# Fitting a nanobody to a winged helix-turn-helix protein

The residue to picture first is a phenylalanine on a helix, with one glycine just before it and another three places on. It belongs to our target, a winged helix-turn-helix domain-containing protein from Candidatus Omnitrophota.

The target sequence, possibly a single domain, was: MITEIGFVAGDIWRILDEKGSMKLSKVIKQVSHPEDLTLMAVGWLCREGHVTIVEKAHDRILELRKRNV

The starting binder, a 119-residue nanobody, was: QVKLQESGGGLVQPGESLTLSCAVSVRIDRFFSLGWYRQAPGKQREMVASIFFGTMIVYLDSVKGRFTVSRDNTKNTVKLQMNSLKPEDTAIYYCNADDYVNHERYNYWGQGTQVTVSS

Predicted complex (target, then binder):
């Protein structure tokens, strides 16, 4: 459900705000939500410009996008 | 202390419109979720419209196209424009918000405003 994706996005944002950048695989393990909803929320956060995905070697790293002043 | 106060409810005829307003005592950009829920007598509370991260807007299917949620960050208000009202929209409408403080989720509710659409 789309409403659930919004709340899962909130949890992902919180973890990244607290921990800084984090592997996608670790984010999936740390949020207490189904993986499919977690991936959808990551995609939505990236599309909206809140999160970026950086590929390093064989990992996808999530990080919050910095806001302009 | 976070306070949410709804206004704008009332008794209307089918097909009429109402605008609900929610005054918030703090800056609303701190909330990752802002919106409106409703509860009719004998029914569970249901989401009507929500704004996530200021841009993702979700509506209950039965109100989509008739209701519009919006926010005004300068006035710290959340509004629900309700058009083409039907008797099934009769309920108490609640303003709702969620934030994270010290990495803990907090959920806030107003006291509600009654909307009655005559049958």
């Amino acid at each position: 459900m789309i409403t659930e994706i919004g709340f899962v996005a909130g949890d992902i944002w919180r973890i990244l705000d607290e921990k800084g950048s984090m592997k996608l695989s670790k984010v999936i393990k740390q949020v207490s939500h189904p993986e499919d909803l977690t991936l959808m929320a990551v995609g939505w956060l990236c599309r909206e410009g809140h999160v970026t995905i950086v590929e390093k070697a064989h990992d996808r790293i999530l990080e919050l996008r910095k806001r302009n002043v | 202390q976070v306070k949410l106060q709804e206004s704008g409810g009332g008794l209307v005829q089918p097909g009429e419109s109402l605008t609900l307003s929610c005054a918030v005592s703090v800056r609303i950009d701190r909330f990752f979720s802002l919106g409106w829920y409703r509860q009719a007598p004998g029914k569970q509370r249901e989401m009507v419209a929500s704004i996530f991260f200021g841009t993702m807007i979700v509506y209950l299917d039965s109100v989509k196209g008739r209701f519009t949620v919006s926010r005004d960050n300068t006035k710290n208000t959340v509004k629900l424009q309700m058009n083409s009202l039907k008797p099934e929209d009769t309920a108490i409408y609640y303003c709702n918000a969620d934030d994270y403080v010290n990495h803990e989720r907090y959920n806030y509710w107003g006291q509600g405003t009654q909307v009655t659409v005559s049958s």

Every structure and outcome here was computed, and none was confirmed by experiment. Numbering runs sequentially along each chain. Each mutant was built on and compared with the best design so far, the template. The first template had no reliable predicted position on the target.

## Ser33 to Arg, Tyr100 to Asn and Arg105 to Met

The binder bearing Ser33 to Arg, Tyr100 to Asn and Arg105 to Met was predicted to underperform the template. The first change lay in the binding loop CDR1 and the others in CDR3. Neither design docked convincingly, so contacts offered no explanation.

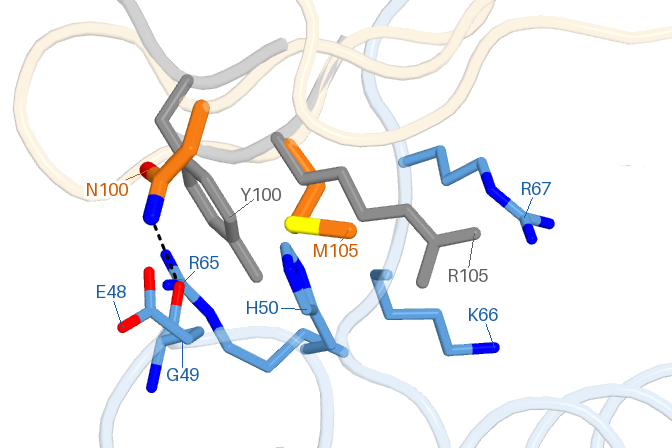
Tyr100 to Asn and Arg105 to Met near target Glu48, His50 and Arg67, with the old binder laid onto the new pose, old side chains gray, new ones orange and target residues blue. The close-ups each come from a single predicted structure, whose polar contacts are dashed; the text goes by what most predictions agree on, which may be fewer bonds.

## Phe32 to Leu

With Phe32 to Leu, the binder was expected to bind less avidly. This CDR1 position lost its ring but stayed hydrophobic, and the binder's placement remained uncertain.

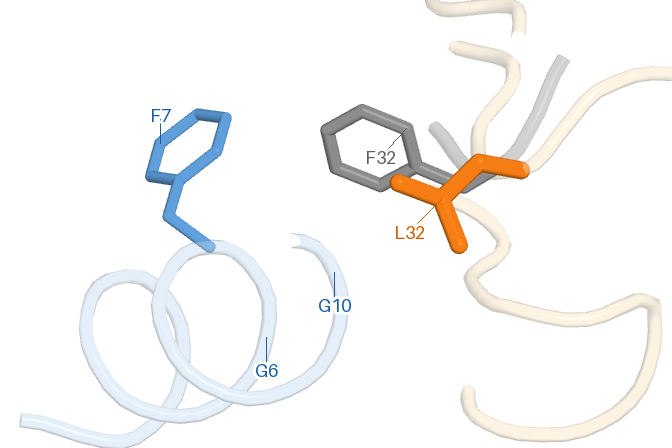
Phe32 to Leu beside target Gly6, Phe7 and Gly10.

## Phe32 to Asn and Tyr106 to Glu

The mutant with Phe32 to Asn and Tyr106 to Glu fell short of the template in the prediction. Aromatic residues in CDR1 and CDR3 became polar, again without trustworthy contacts to interpret.

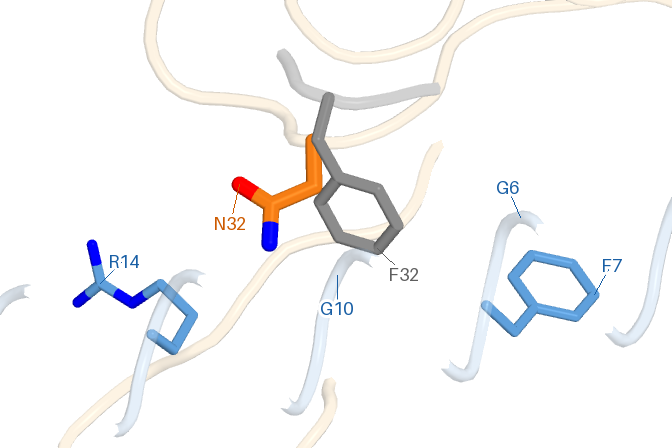
Phe32 to Asn beside target Phe7, Gly10 and Arg14.

## Phe32 to Leu, Phe52 to Leu and Asp98 to Gly

The binder carrying Phe32 to Leu, Phe52 to Leu and Asp98 to Gly was computed to do worse than the template. All three loops changed and no clear pose emerged, so the cause stayed open.

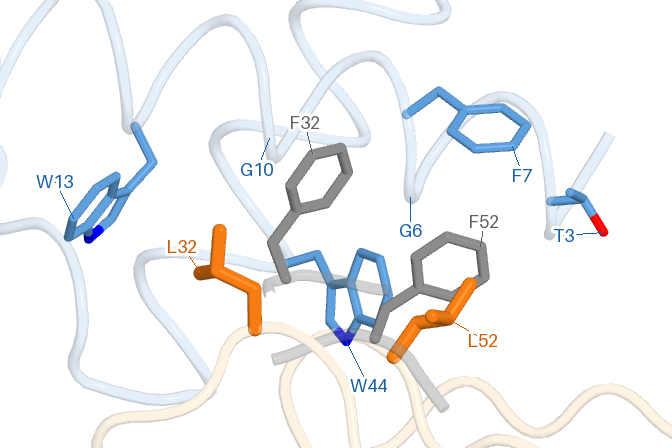
Phe52 to Leu and Phe32 to Leu near target Phe7, Trp13 and Trp44.

## Phe52 to Asp

With Phe52 to Asp, predicted binding weakened. A small acid was a poorer choice than the ring at this CDR2 position, though no dependable structure showed why.

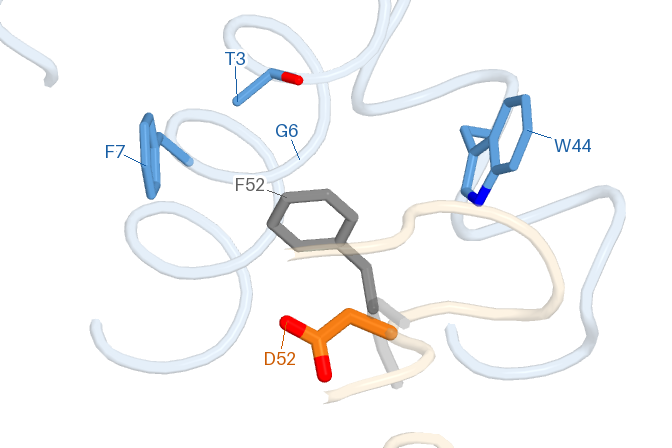
Phe52 to Asp near target Thr3, Gly6, Phe7 and Trp44.

## Ser33 to Met and Asp98 to Asn

The binder with Ser33 to Met and Asp98 to Asn was predicted to outbind the template. Now we had a credible pose, in which Met33 of CDR1 and Asn98 of CDR3 both rested against target Phe7.

Methionine offers a flexible nonpolar surface, and asparagine keeps roughly the shape of aspartate without its charge. Either could make a better neighbour for an aromatic ring, and their effects could not be separated. Both were carried forward.

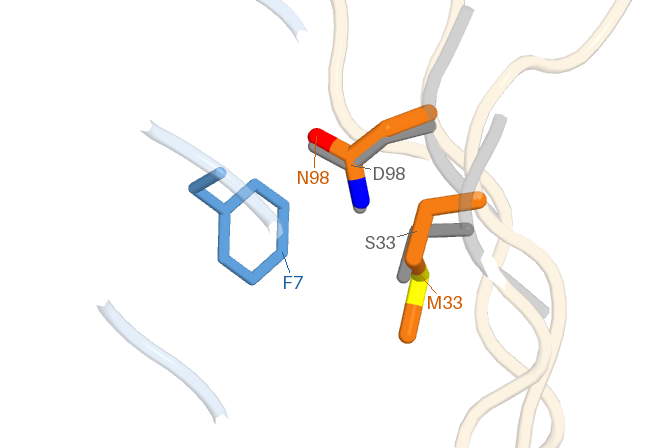
Ser33 to Met and Asp98 to Asn beside target Phe7.

## Phe32 to Asn, Asp99 to Pro and His103 to Glu

The binder bearing Phe32 to Asn, Asp99 to Pro and His103 to Glu outperformed the template in the prediction. Binder Phe32 had lain against target Phe7 and Gly10, whereas Asn32 only grazed target Trp13. In CDR3, Pro99 brushed the same tryptophan, where Asp99 had made no consistent contact. Binder His103 had leaned on target Glu18, while Glu103 met target Arg14 and formed a salt bridge.

The whole binder also shifted. Its Met47, Met56 and Val58 gained contacts with target Phe7, Ile2 and Thr3, respectively, while its Tyr100 gave up contact with target Gly10 and hydrogen bonds to target Asp11. The new charge pair and packing may have outweighed those losses, but no single change could take the credit. All three entered the template.

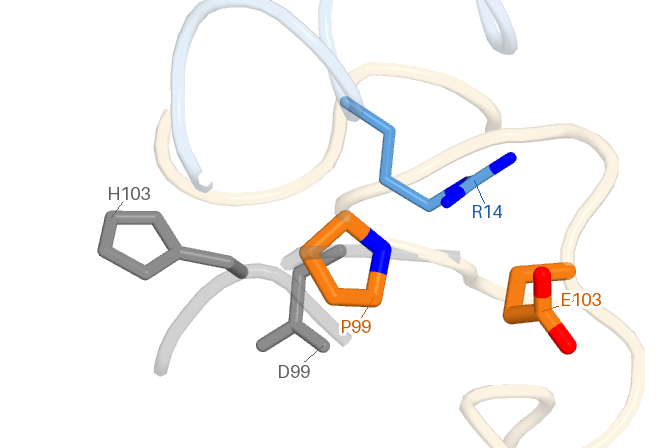
His103 to Glu and Asp99 to Pro with target Arg14, the old binder laid onto the new pose.

## Phe52 to Arg

With Phe52 to Arg, the binder was expected to bind far less avidly. Its Phe52 had covered target Gly6 and Phe7, and the mutant could no longer be placed reliably. Glycine leaves helix backbone exposed, and that patch beside an aromatic ring probably suited a flat hydrophobic group better than a long, charged one.

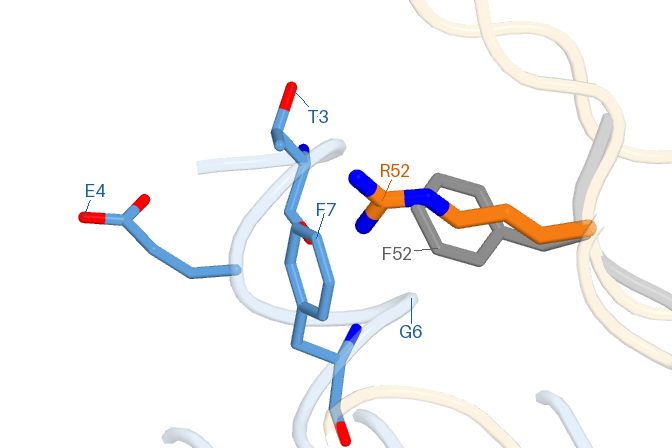
Phe52 to Arg laid onto the earlier pose, near target Thr3, Gly6 and Phe7.

## Val101 to Ile and Tyr106 to Arg

The mutant with Val101 to Ile and Tyr106 to Arg was predicted to fall far below the template, and its docking became uncertain. In CDR3, Val101 had sat against target Phe7 and Gly10, while Tyr106 had just reached target Glu18. Extra bulk against the helix or the added positive charge could have been responsible.

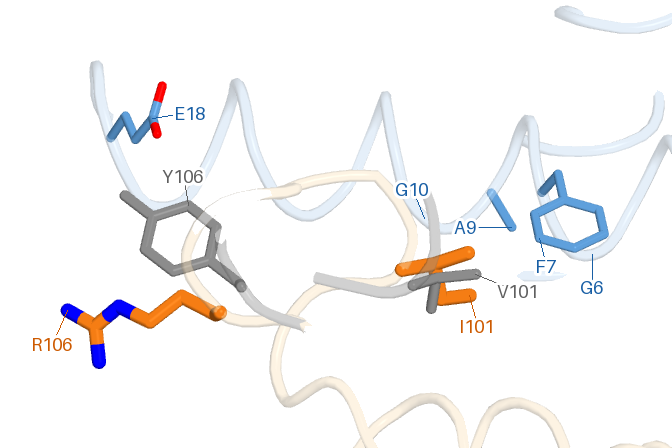
Val101 to Ile and Tyr106 to Arg laid onto the earlier pose, near target Phe7, Gly10 and Glu18.

## Asn102 to Tyr

The binder bearing Asn102 to Tyr was computed to underperform the template by a wide margin. Its CDR3 Asn102 had touched target Phe7 and Asp11 and hydrogen-bonded to the latter. The much larger tyrosine probably could not reproduce that geometry, and no convincing pose remained.

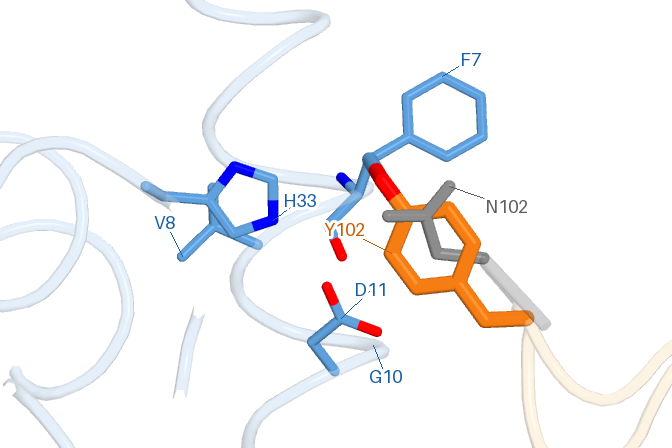
Asn102 to Tyr near target Phe7, Asp11 and His33.

## Phe52 to Tyr and Tyr100 to Trp

With Phe52 to Tyr and Tyr100 to Trp, modelled binding was much weaker and the placement unreliable. Binder Tyr100 had lain along target Trp13, Arg14 and Asp17, with a hydrogen bond to Asp17. Tryptophan may have broken that bond, or the new hydroxyl at binder position 52 may have fitted poorly against target Gly6 and Phe7. Staying aromatic was not enough for this pair.

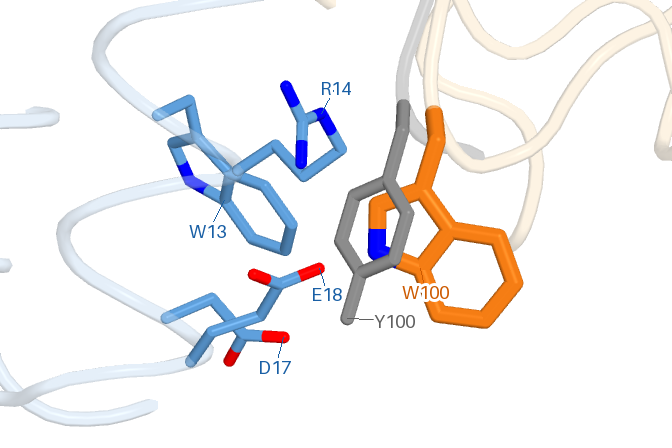
Tyr100 to Trp beside target Trp13, Arg14, Asp17 and Glu18.

## Val58 to Gln, Pro99 to Trp and Asn102 to Val

The binder with Val58 to Gln, Pro99 to Trp and Asn102 to Val trailed far behind the template in the prediction and had no settled pose. Its CDR2 Val58 had nestled against target Ile2 and Thr3. The mutant made that contact point polar, added bulk near target Trp13 and removed the amide that could bond to target Asp11. Any of these might have hurt.

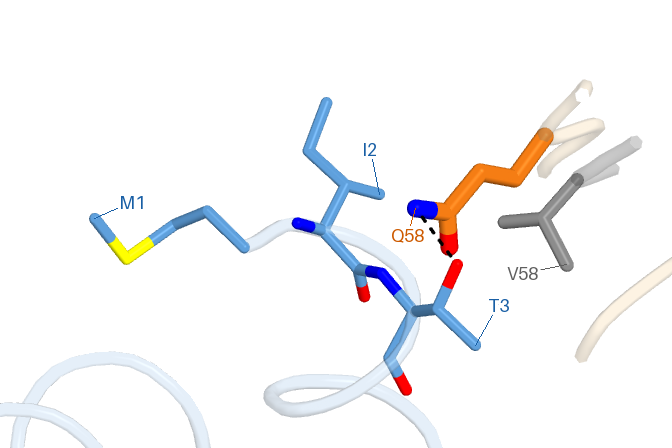
Val58 to Gln beside target Met1, Ile2 and Thr3.

## Phe52 to Leu and Tyr106 to Ala

The binder carrying Phe52 to Leu and Tyr106 to Ala was predicted to perform far worse than the template, with no dependable docking. Leucine may have covered target Gly6 and Phe7 less well than a ring, although losing the tyrosine near target Glu18 could also have mattered.

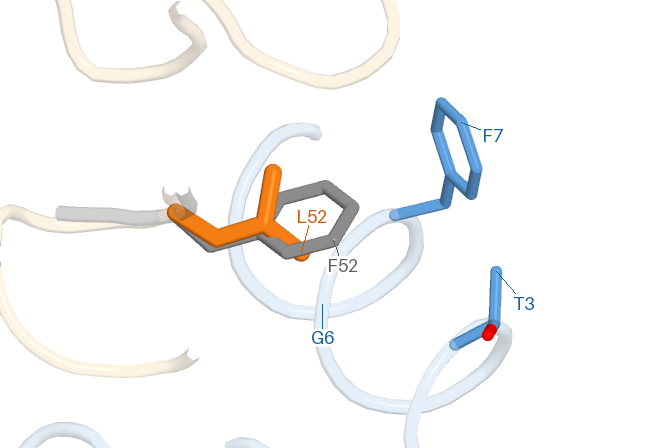
Phe52 to Leu laid onto the earlier pose, near target Thr3, Gly6 and Phe7.

## Asp29 to Ala and Phe53 to Tyr

With Asp29 to Ala and Phe53 to Tyr, the binder was expected to bind much less avidly, and its position became doubtful. Its CDR1 Asp29 had made no lasting contact, but its CDR2 Phe53 had occupied a pocket of target Ala9, Gly10, Trp13, Trp44, Leu45 and His50. Burying a hydroxyl in that largely nonpolar space seemed the likelier problem, though neither change was tried alone.

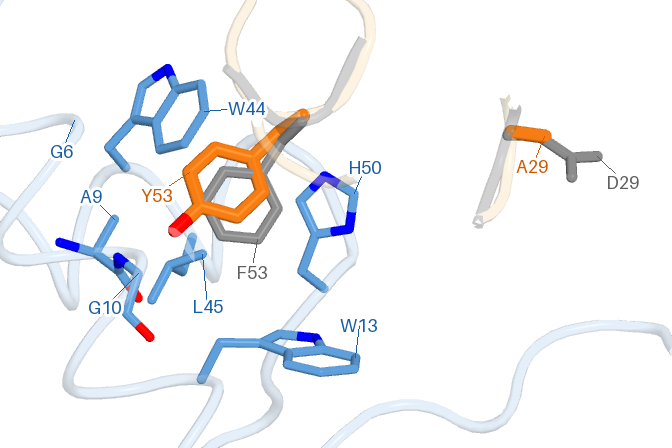
Phe53 to Tyr and Asp29 to Ala laid onto the earlier pose, with target Trp13, Trp44, Leu45 and His50.

## Val101 to Phe, Glu103 to Asp and Tyr106 to Thr

The mutant with Val101 to Phe, Glu103 to Asp and Tyr106 to Thr was computed to be far inferior to the template and lacked a clear pose. Phenylalanine may have crowded target Phe7 and Gly10, and the shorter acid may have struggled to reach target Arg14. The tyrosine that had skimmed target Glu18 was gone too.

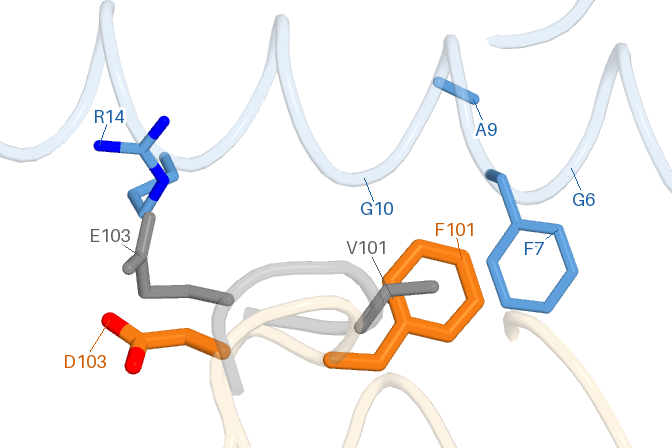
Val101 to Phe and Glu103 to Asp near target Phe7, Gly10 and Arg14.

## Asp29 to Glu and Asn32 to Ile

The binder bearing Asp29 to Glu and Asn32 to Ile greatly underperformed the template in the prediction and could not be placed with confidence. Between them, these CDR1 residues had offered only Asn32's light touch on target Trp13, so the contacts did not explain the loss.

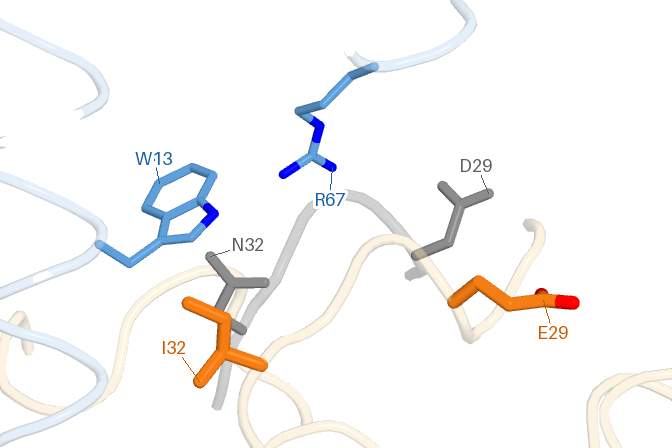
Asn32 to Ile and Asp29 to Glu with target Trp13 and Arg67.

## Val101 to Ala

With Val101 to Ala, the binder was predicted to bind far more avidly. Valine had pressed against target Phe7 and Gly10, while alanine only brushed those residues and Gly6. Elsewhere, binder Tyr106 gained contact with target Arg14.

A smaller side chain plausibly let CDR3 settle more comfortably along the helix. That reading fitted the losses with isoleucine and phenylalanine here, although both had come with other changes. The alanine was kept.

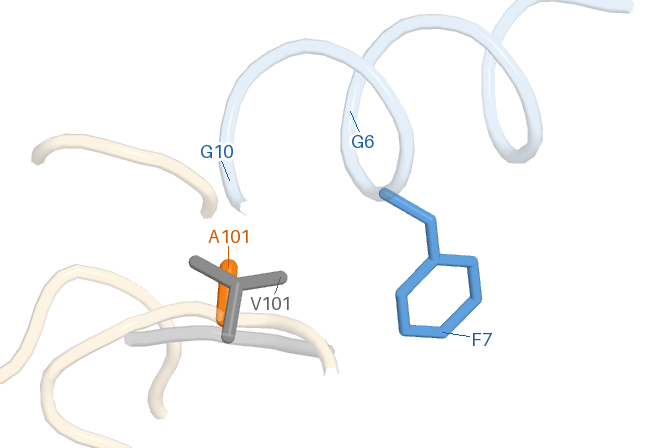
Val101 to Ala beside target Gly6, Phe7 and Gly10.

## What this target wants from a binder

The best design combined Phe32 to Asn, Ser33 to Met, Asp98 to Asn, Asp99 to Pro, Val101 to Ala and His103 to Glu. It was predicted to be far better than the start, with a confidently modelled interface.

Its sequence was: QVKLQESGGGLVQPGESLTLSCAVSVRIDRFNMLGWYRQAPGKQREMVASIFFGTMIVYLDSVKGRFTVSRDNTKNTVKLQMNSLKPEDTAIYYCNANPYANEERYNYWGQGTQVTVSS

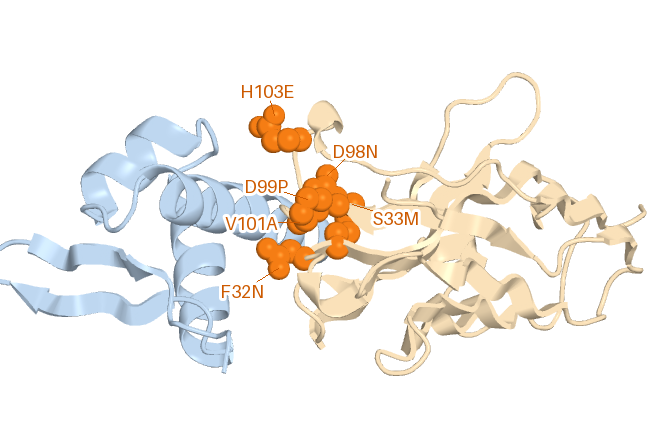
The final complex, with the target pale blue, the binder pale orange and side chains that differ from the start as orange spheres.

The predictions favored uncharged, mostly nonpolar cover for target Phe7, supplied by binder Met33, Met47 and Phe52. Binder Phe53 filled the pocket by target Trp13 and Trp44, while binder Met56 and Val58 extended the packing toward target Ile2. At binder position 101, facing the helix glycines, a small side chain did best.

Polar partners completed the favored interface. Binder Thr55, Tyr100 and Asn102 hydrogen-bonded to target Glu48, Asp17 and Asp11, respectively, and target Arg14 received a salt bridge from binder Glu103 and packing from binder Tyr106. Two possible repulsions remained, binder Glu103 near target Asp11 and binder Arg105 near target Arg14.

In the binder, the predictions argued most directly against charge at position 52, a large ring at 102 and bulk at 101. Combined changes also suggested caution about adding hydroxyls to Phe52 or Phe53, enlarging Tyr100 or shortening Glu103.